# Nanobody variants against the OmpA-like domain of Brucella BMEII0036

## The starting interface

The starting design was a 122-residue nanobody (VHH), modelled against a helix and a neighbouring strand of its target, the OmpA-like domain of the type IV secretion system putative outer membrane lipoprotein BMEII0036 from Brucella melitensis biotype 1. All structures and changes in binding were computed, and none was measured.

Target sequence: WPARPPKQTVNVYFPQDVTVFRPTSAQINQLHTLLWPVPKHINVRGLTDNSCPPPGDTQVARVRALAIYNWLINQGVPASRITISYAPVKDYASNAPLSPGRVLNRRVDIEILRK

Starting nanobody: EVQLVESGGGLVQPGGSLRLSCAASGFTLSRFFTAWYRQAPGKGRELVAGIFGDFFTLYADSVKGRFTISRDNAKNTLYLQMNSLRPEDTAVYYCAAIKFRDRISLTEPDYWGQGTLVTVSS

Predicted starting complex, target first:
């Protein structure tokens, strides 16, 4: 079997203003496949749908990232292997209001790093 | 000068309750991720409960439903209400705060309190 790639990213999308992480059965199965064996490191990257977001939008992105962090530690991922980050503006798909790219920015990227 | 001062620890019987307090000075708690950690004898520190913003809380599965984190912004004080205590809850409990920035780890808070001992024993 081919070796697993050294970096894999799962994009978790949220409806507007929703911060609760409620994964589907398919998402749970996908994540469990990626979390076993336990990765070397996981970056949980929160994004917003604005390049210069108001403070409330920044807090929404942080809360989404924290919700996924909590789920990961409760799956048995050691906290020492998880970093939470806030995605910089240059990684955003679009800054236009109500554009499809802004919907794509309402997400958390779970970056799974293997050696 | 930043300080976090815990209080409310003590000896309690299994099934009992305690309320821990953490008074903060030198910064505004509500602008930080603030949390309780605990360290049982011979173990590392573990996150127990955290609060961020007005309504986000997280809990370790081992305490969910028994412990409640809360914050009083007027008093700049963090609380942990501990109910249905078990002997395995015996630990030194630490208040901690993390300033949100571009990259953080919840194993490396920016500020720690000195800890308050909770002992759950018959």
């Amino acid at each position: 079997w081919p070796a697993r790639p050294p970096k894999q990213t799962v994009n978790v999308y949220f409806p507007q203003d929703v911060t609760v992480f409620r994964p589907t059965s398919a998402q749970i199965n996908q994540l469990h496949t990626l979390l076993w064996p336990v990765p070397k490191h996981i970056n949980v990257r929160g994004l917003t749908d604005n390049s210069c977001p108001p403070p409330g939008d920044t807090q929404v992105a942080r809360v989404r990232a924290l919700a996924i962090y909590n789920w990961l530690i409760n799956q048995g991922v050691p906290a020492s292997r998880i970093t939470i980050s806030y995605a910089p503006v240059k990684d955003y798909a679009s800054n236009a209001p109500l554009s499809p790219g802004r919907v794509l920015n309402r997400r958390v990227d779970i970056e799974i790093l293997r050696k | 000068e930043v300080q976090l001062v815990e209080s409310g620890g003590g000896l309690v019987q299994p099934g009992g309750s305690l309320r821990l307090s953490c008074a903060a000075s030198g910064f505004t708690l509500s602008r930080f991720f603030t949390a309780w950690y605990r360290q049982a004898p011979g173990k590392g520190r573990e996150l127990v409960a955290g609060i961020f913003g007005d309504f986000f809380t997280l809990y370790a599965d081992s305490v969910k439903g028994r412990f409640t984190i809360s914050r009083d912004n007027a008093k700049n004080t963090l609380y942990l209400q501990m109910n249905s205590l078990r002997p395995e809850d015996t630990a030194v409990y630490y208040c901690a705060a993390i300033k949100f920035r571009d990259r953080i780890s919840l194993t490396e808070p920016d500020y720690w309190g000195q800890g308050t001992l909770v002992t759950v024993s018959s």

Residues were numbered sequentially along each chain, without an antibody numbering scheme. On the target helix, binder F33 in CDR1 rested against L66, while CDR2 residues F52, F56 and L58 covered the face running from Q59 to N70. Binder framework residue D61 hydrogen-bonded to target N74. CDR3 ran along the strand, pairing the backbones of binder D102 and I104 with those of target Y86 and I84, respectively. Binder F100 and L106 bridged helix and strand.

Each mutant was compared with the parent sequence, meaning the best design up to that point.

## CDR3 along the target strand

The first mutant was D102E+R103T+L106M. Binder D102 had paired with the backbone of target Y86, R103 had lain against S85, and L106 had touched Y69 and I84. Predicted affinity increased, and this mutant became the parent sequence. E102 kept the backbone bond, T103 rested on target T83, and M106 reached target L66 as well as Y69 and I84. Flexible methionine may have fitted well between helix and strand, but the gain could not be assigned to any one mutation.

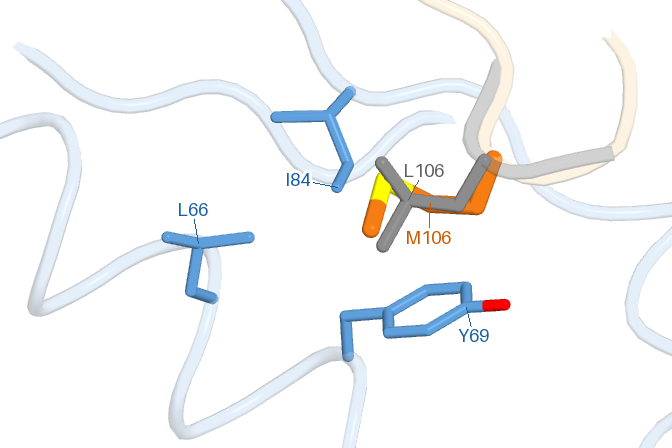
Binder L106M beside target L66, Y69 and I84, with the old side chain in gray, the new one in orange and target residues in blue. In every panel, a dashed line is a polar contact in that particular model; the text goes by what most predictions agree on, which may be fewer bonds.

D54P+F55S+M106L altered CDR2 and CDR3 together. Binder D54 had no consistent partner, F55 touched target V63, and M106 met target L66, Y69 and I84. The mutant came out level in the prediction and was not kept. P54 only grazed target Q59, S55 made no lasting contact, and L106 fell short of L66. Unless opposing effects cancelled, the contacts given up contributed little in this background.

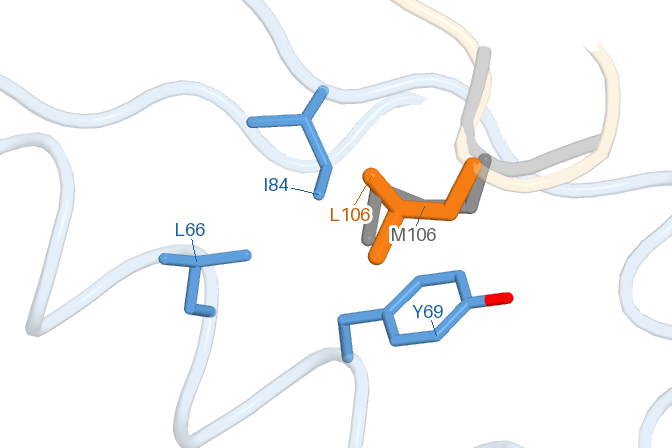
Binder M106L with target L66, Y69 and I84.

S105F put an aromatic ring in place of a small polar residue that had only brushed target I82. Predicted affinity decreased sharply, and the serine was retained. The mutant could not be placed reliably on the target, so its contacts offered no explanation. One possibility was that a rigid, nonpolar ring could not be accommodated beside the paired strand.

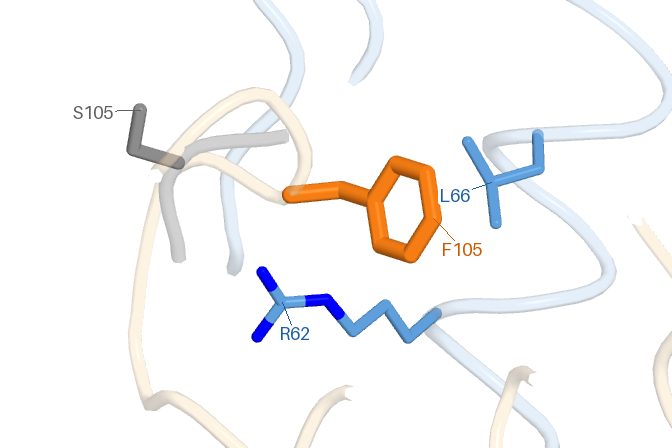
Binder S105F with target R62 and L66, the old binder superimposed on the new pose.

M106L was then made alone, replacing the methionine that touched target L66, Y69 and I84. Predicted affinity was essentially unchanged, and M106 stayed. Leucine again reached only Y69 and I84. Elsewhere, binder Y59 gained a backbone hydrogen bond to target N74, and binder F55 left target V63. The reach to L66 thus seemed dispensable in this parent sequence, where binder F100 also covered that residue.

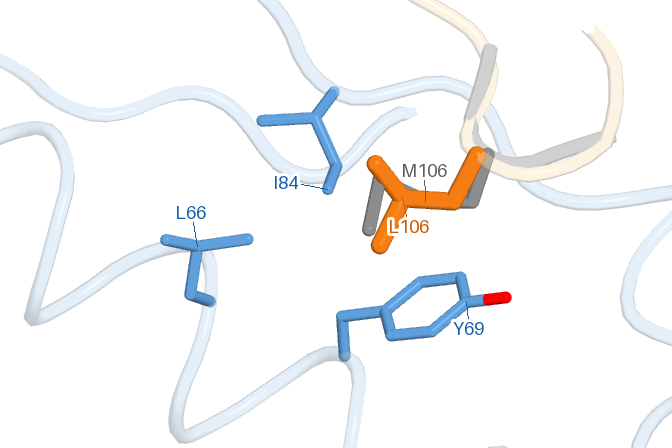
The single mutation M106L beside target L66, Y69 and I84.

I104V shortened a residue that met target I84 through both backbone and side chain. The mutant came out neither ahead nor behind in the prediction, so I104 was kept. Valine preserved the backbone bond but lost the packing. New contacts joined binder L47, L58 and T103 to target I73, L66 and S85, respectively, while binder F55 lost V63 and F56 lost A67. Either the backbone pairing mattered more than the side chain, or these shifts compensated.

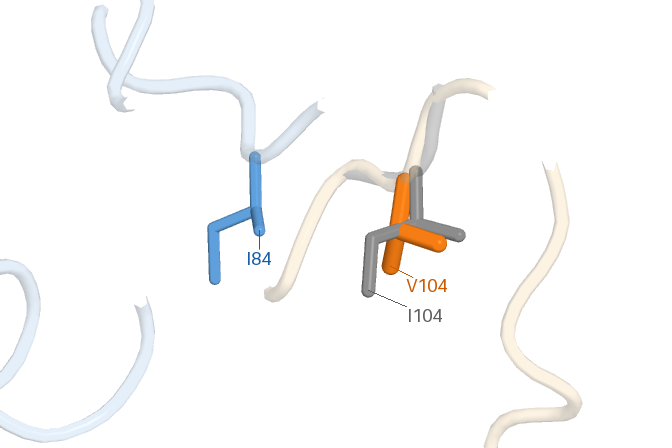
Binder I104V opposite target I84.

In T103V, the threonine lying on target T83 had its hydroxyl exchanged for a methyl group. The prediction showed no appreciable change, and the parent sequence stood. V103 still rested on T83, binder E102 gained packing against target Y86, and binder Y59 bonded to target N74, while binder F55 left V63. The hydroxyl apparently contributed little.

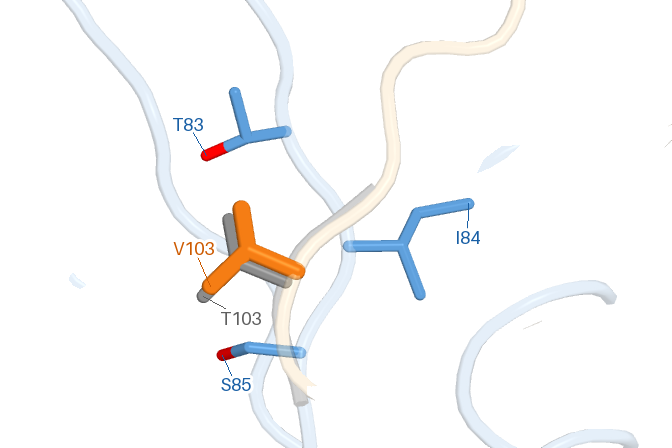
Binder T103V with target T83, I84 and S85.

E102K reversed the charge of a residue whose backbone paired with target Y86. Predicted affinity held steady, and the mutation was not carried forward. K102 made the same bond, although binder F52 lost target L66 and F55 lost V63. Indifference to charge was consistent with a position that acted through its main chain.

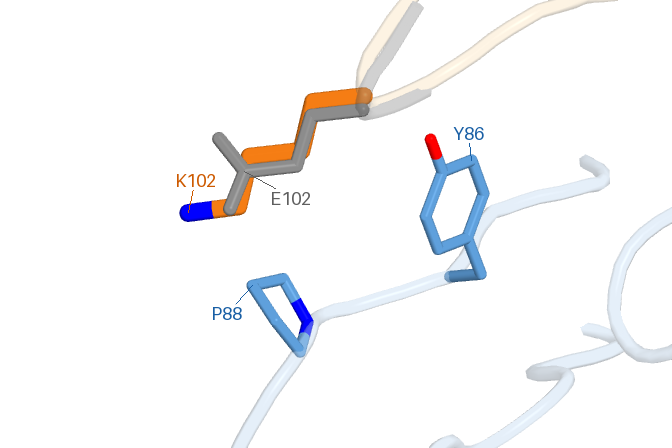
Binder E102K near target Y86 and P88.

## The helix face and the adjoining loops

F56L replaced the CDR2 ring that lay across target V63, L66 and A67. This mutant came out behind in the prediction and was set aside. L56 touched V63 and L66 but missed A67, and nearby binder F52 lost R62, V63 and L66. New contacts from binder L47, L58 and I104 evidently did not compensate. The broad ring probably both covered the helix and helped to position F52.

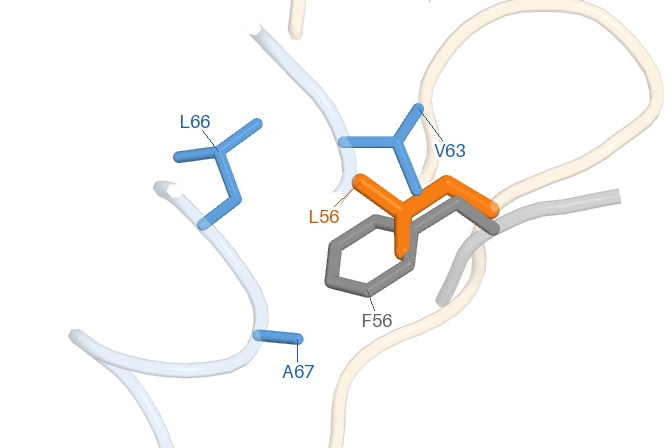
Binder F56L against target V63, L66 and A67.

F100M replaced the CDR3 ring that, in the parent sequence, lay against target R62 and L66. The mutant came out ahead in the prediction, and M100 was carried forward. It remained against R62 and added a backbone hydrogen bond to it, while giving up L66; binder F55 also left V63. A narrower, more flexible side chain may have let the main chain approach the arginine while preserving nonpolar packing.

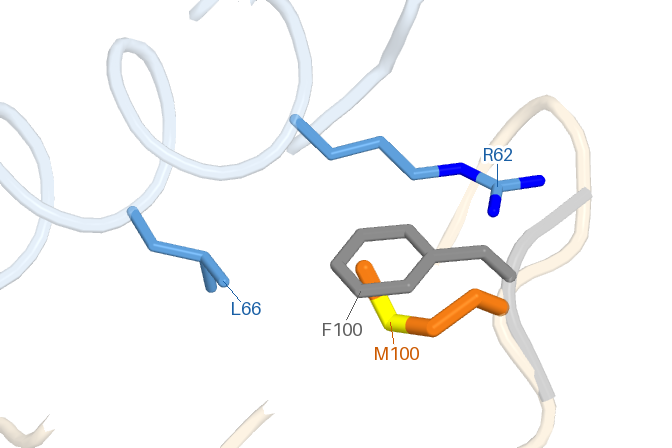
Binder F100M with target R62 and L66.

E102I+I104W+M106I changed alternating CDR3 positions. Binder E102 had paired with target Y86 and now also touched A87, I104 had paired with and rested on I84, and M106 had spanned L66, Y69 and I84. A large decrease in predicted affinity followed, and the parent sequence was retained. No dependable binding geometry emerged, so no contact could be blamed. Tryptophan may have been too bulky for the strand pairing, but its effect was not isolated.

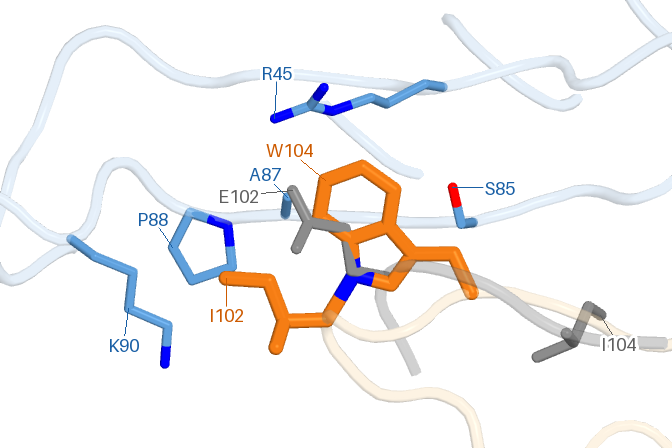
Binder I104W and E102I with target R45, S85, A87, P88 and K90, the old binder superimposed on the new pose.

In G53H+M100Q+E102L, the residues replaced were G53, which skimmed target Q59; M100, which bonded to and lay against R62; and E102, which met Y86 and A87. The mutant fell far behind in the prediction and was dropped. H53 packed against and hydrogen-bonded to Q59, and L102 kept the Y86 pairing with added packing, but Q100 only grazed Q59 and R62. Binder F55, L58 and R101 gained helix contacts. Loss of the methionine packing or strain from replacing glycine might have been responsible, though the two could not be separated. Additional contacts were plainly no guarantee of higher predicted affinity.

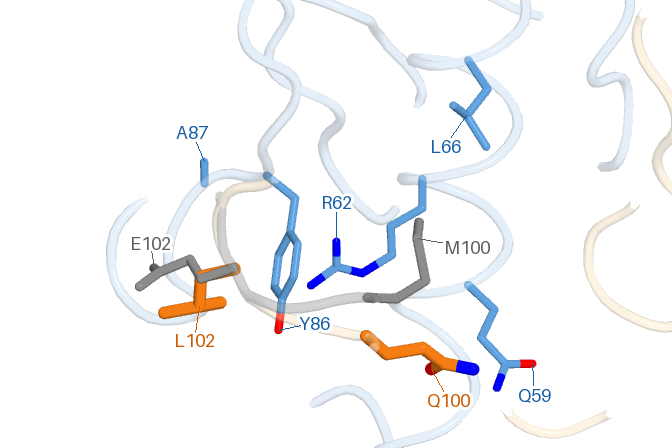
Binder E102L and M100Q with target Q59, R62, L66, Y86 and A87.

F56I introduced a β-branched side chain where the ring had covered target V63, L66 and A67. Predicted affinity decreased, and F56 remained. Isoleucine reached only V63, although binder L47 and L58 gained contacts with target I73 and L66. Together with F56L, this suggested that hydrophobicity alone was insufficient and that the patch suited a broad aromatic surface.

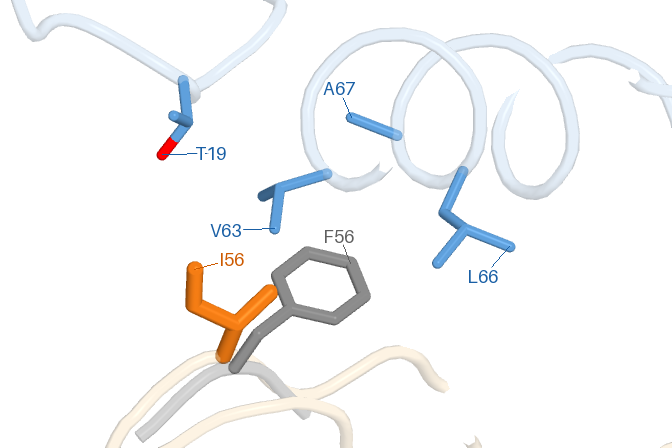
Binder F56I with target T19, V63, L66 and A67.

## CDR1 and the surroundings of target L66

R31D reversed the charge of a CDR1 residue that had no persistent contact with the target. The prediction was about the same, and R31 was kept. D31 likewise found no partner, while binder E102 and T103 settled against target Y86 and T83. The position appeared to lie outside the interface.

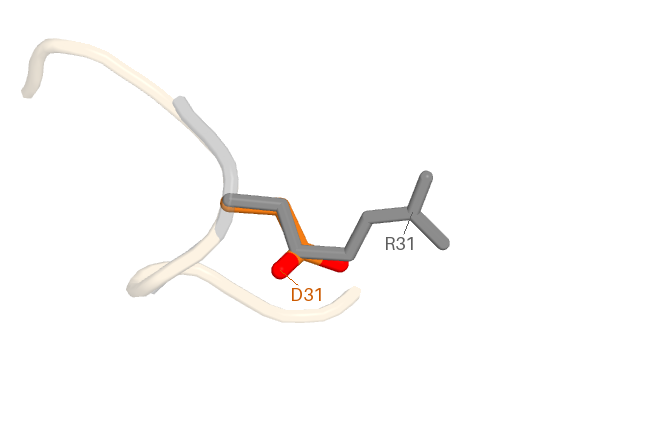
Binder R31D, with no target residue close enough to be drawn.

M106L was tested again, now alongside M100, with the methionine at 106 still touching target L66, Y69 and I84. This time the mutant came out behind in the prediction, so M106 stayed. As before, leucine kept Y69 and I84 and lost L66; binder T103 also gained target S85. The same mutation had been neutral while binder F100 covered L66. Because M100 did not, the contact from M106 had probably become more valuable, illustrating how a mutation's effect could depend on its neighbours.

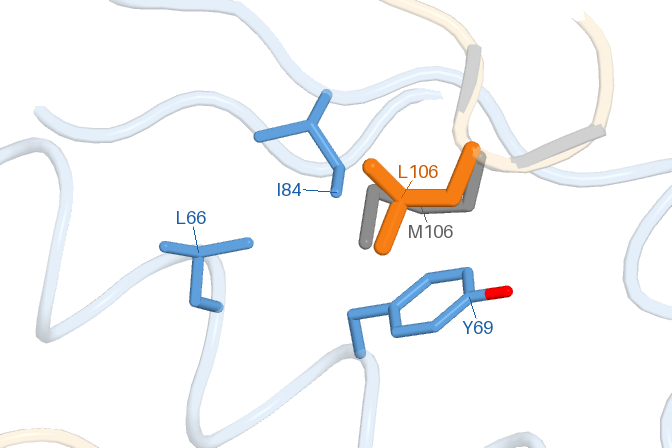
Binder M106L shown against target L66, Y69 and I84.

F33I removed the CDR1 ring that rested on target L66. The result was a decrease in predicted affinity, and the mutation was not adopted. I33 still touched L66, but binder M100 lost its backbone bond to target R62. The ring may therefore have supported the conformation of CDR3 in addition to contacting the target.

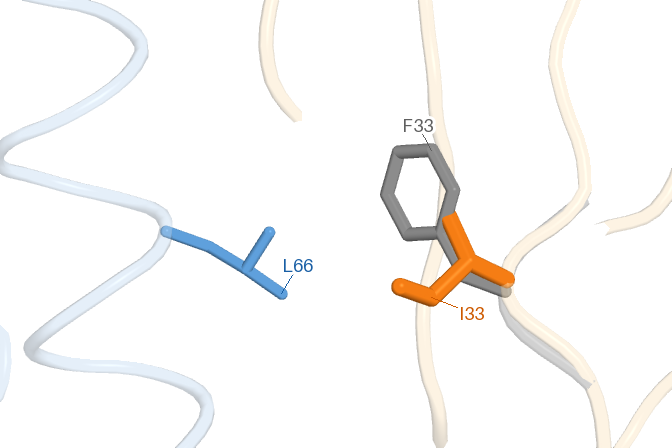
Binder F33I beside target L66.

## Side chains along the paired strand

E102H changed the residue that paired with target Y86 and touched A87. Predicted affinity stayed level, leaving the parent sequence as it was. H102 kept the pairing and formed a further hydrogen bond to the Y86 backbone, but no longer packed against A87. As with lysine, the identity of the side chain seemed to matter little.

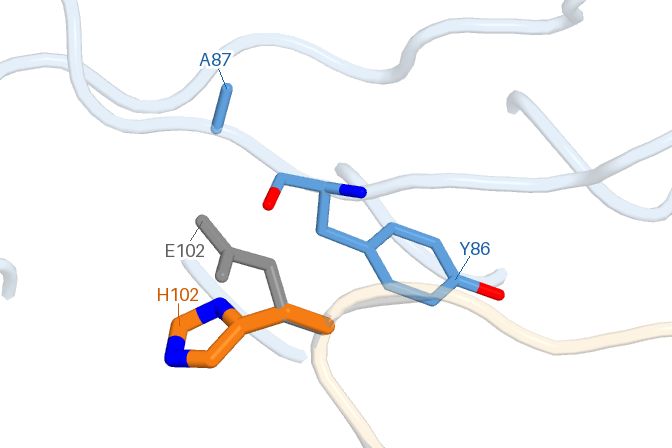
Binder E102H with target Y86 and A87.

T103R restored the starting residue at a position where threonine now only brushed target T83, I84 and S85. Mutant and parent sequence were about even in the prediction, and T103 was retained. R103 lay on T83, binder R101 gained a backbone bond to target R62, and binder E102 packed against Y86. Similar results for threonine, valine and arginine pointed to a permissive position.

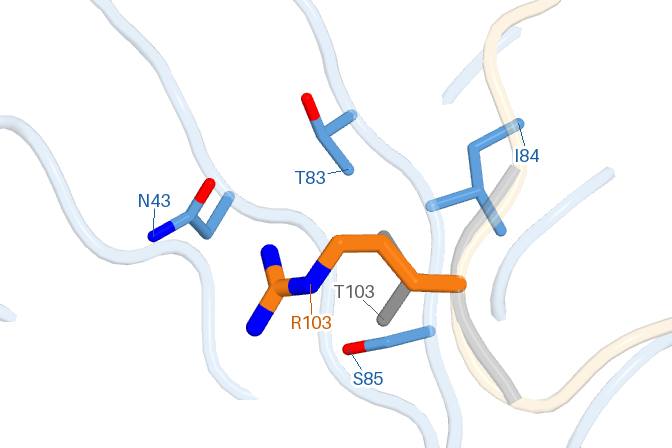
Binder T103R with target N43, T83, I84 and S85.

S105R put a long, charged side chain in place of the serine that lightly touched target I82. Predicted affinity increased, and the mutation was kept. R105 hydrogen-bonded to target T83 and to the backbone of target S80. Size alone was therefore unlikely to explain the result for S105F. Arginine could presumably bend toward polar groups and donate hydrogen bonds to them, which a phenyl ring could not.

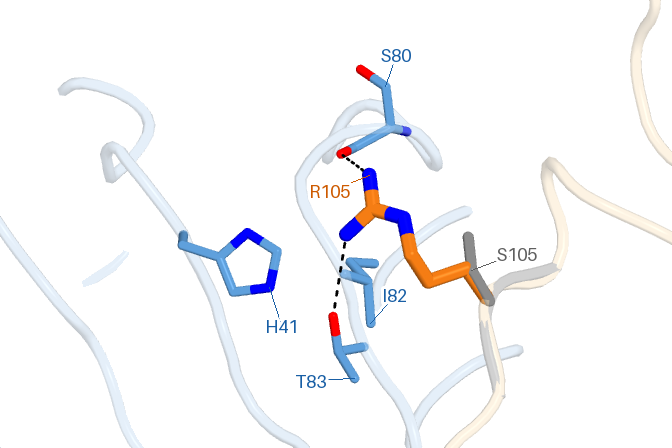
Binder S105R with target H41, S80, I82 and T83.

## The interface as a whole

The best design overall was F100M+D102E+R103T+S105R+L106M. It came out far ahead of the starting design in the prediction, and its interface was modelled with moderate confidence.

Final nanobody: EVQLVESGGGLVQPGGSLRLSCAASGFTLSRFFTAWYRQAPGKGRELVAGIFGDFFTLYADSVKGRFTISRDNAKNTLYLQMNSLRPEDTAVYYCAAIKMRETIRMTEPDYWGQGTLVTVSS

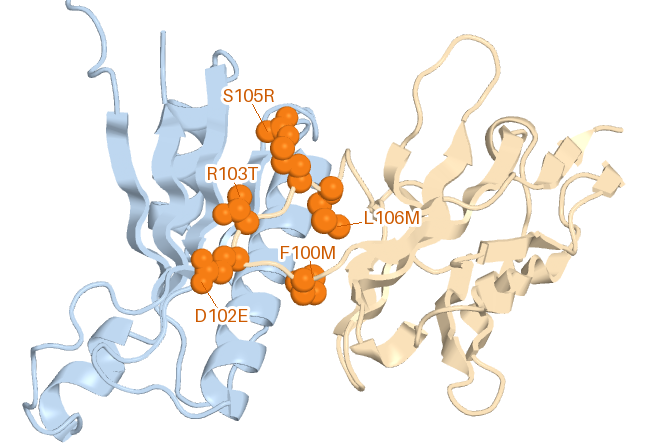
The whole final complex, with the target in pale blue, the binder in pale orange and side chains that differ from the start as orange spheres.

On the target helix, the predictions favored aromatic cover of the hydrophobic patch at V63, L66 and A67. Phenylalanine was preferred to the aliphatic replacements tried at binder positions 33 and 56. Binder F52, L58, Y59 and D61 completed this face but were not varied. Methionine was favored at binder position 100, against target R62, and in that background also at 106, where it joined target L66 to Y69 and I84.

Along the strand, the predictions favored backbone pairing of binder positions 102 and 104 with target Y86 and I84, isoleucine or valine at 104, and arginine at 105 to reach target S80 and T83. Binder positions 31, 102 and 103 tolerated every single mutation tried. The changes to avoid were loss of the ring at 33 or 56, phenylalanine at 105, and leucine at 106 alongside M100. The combinations E102I+I104W+M106I and G53H+M100Q+E102L were also strongly disfavored in the predictions, although the responsible mutations remained unresolved.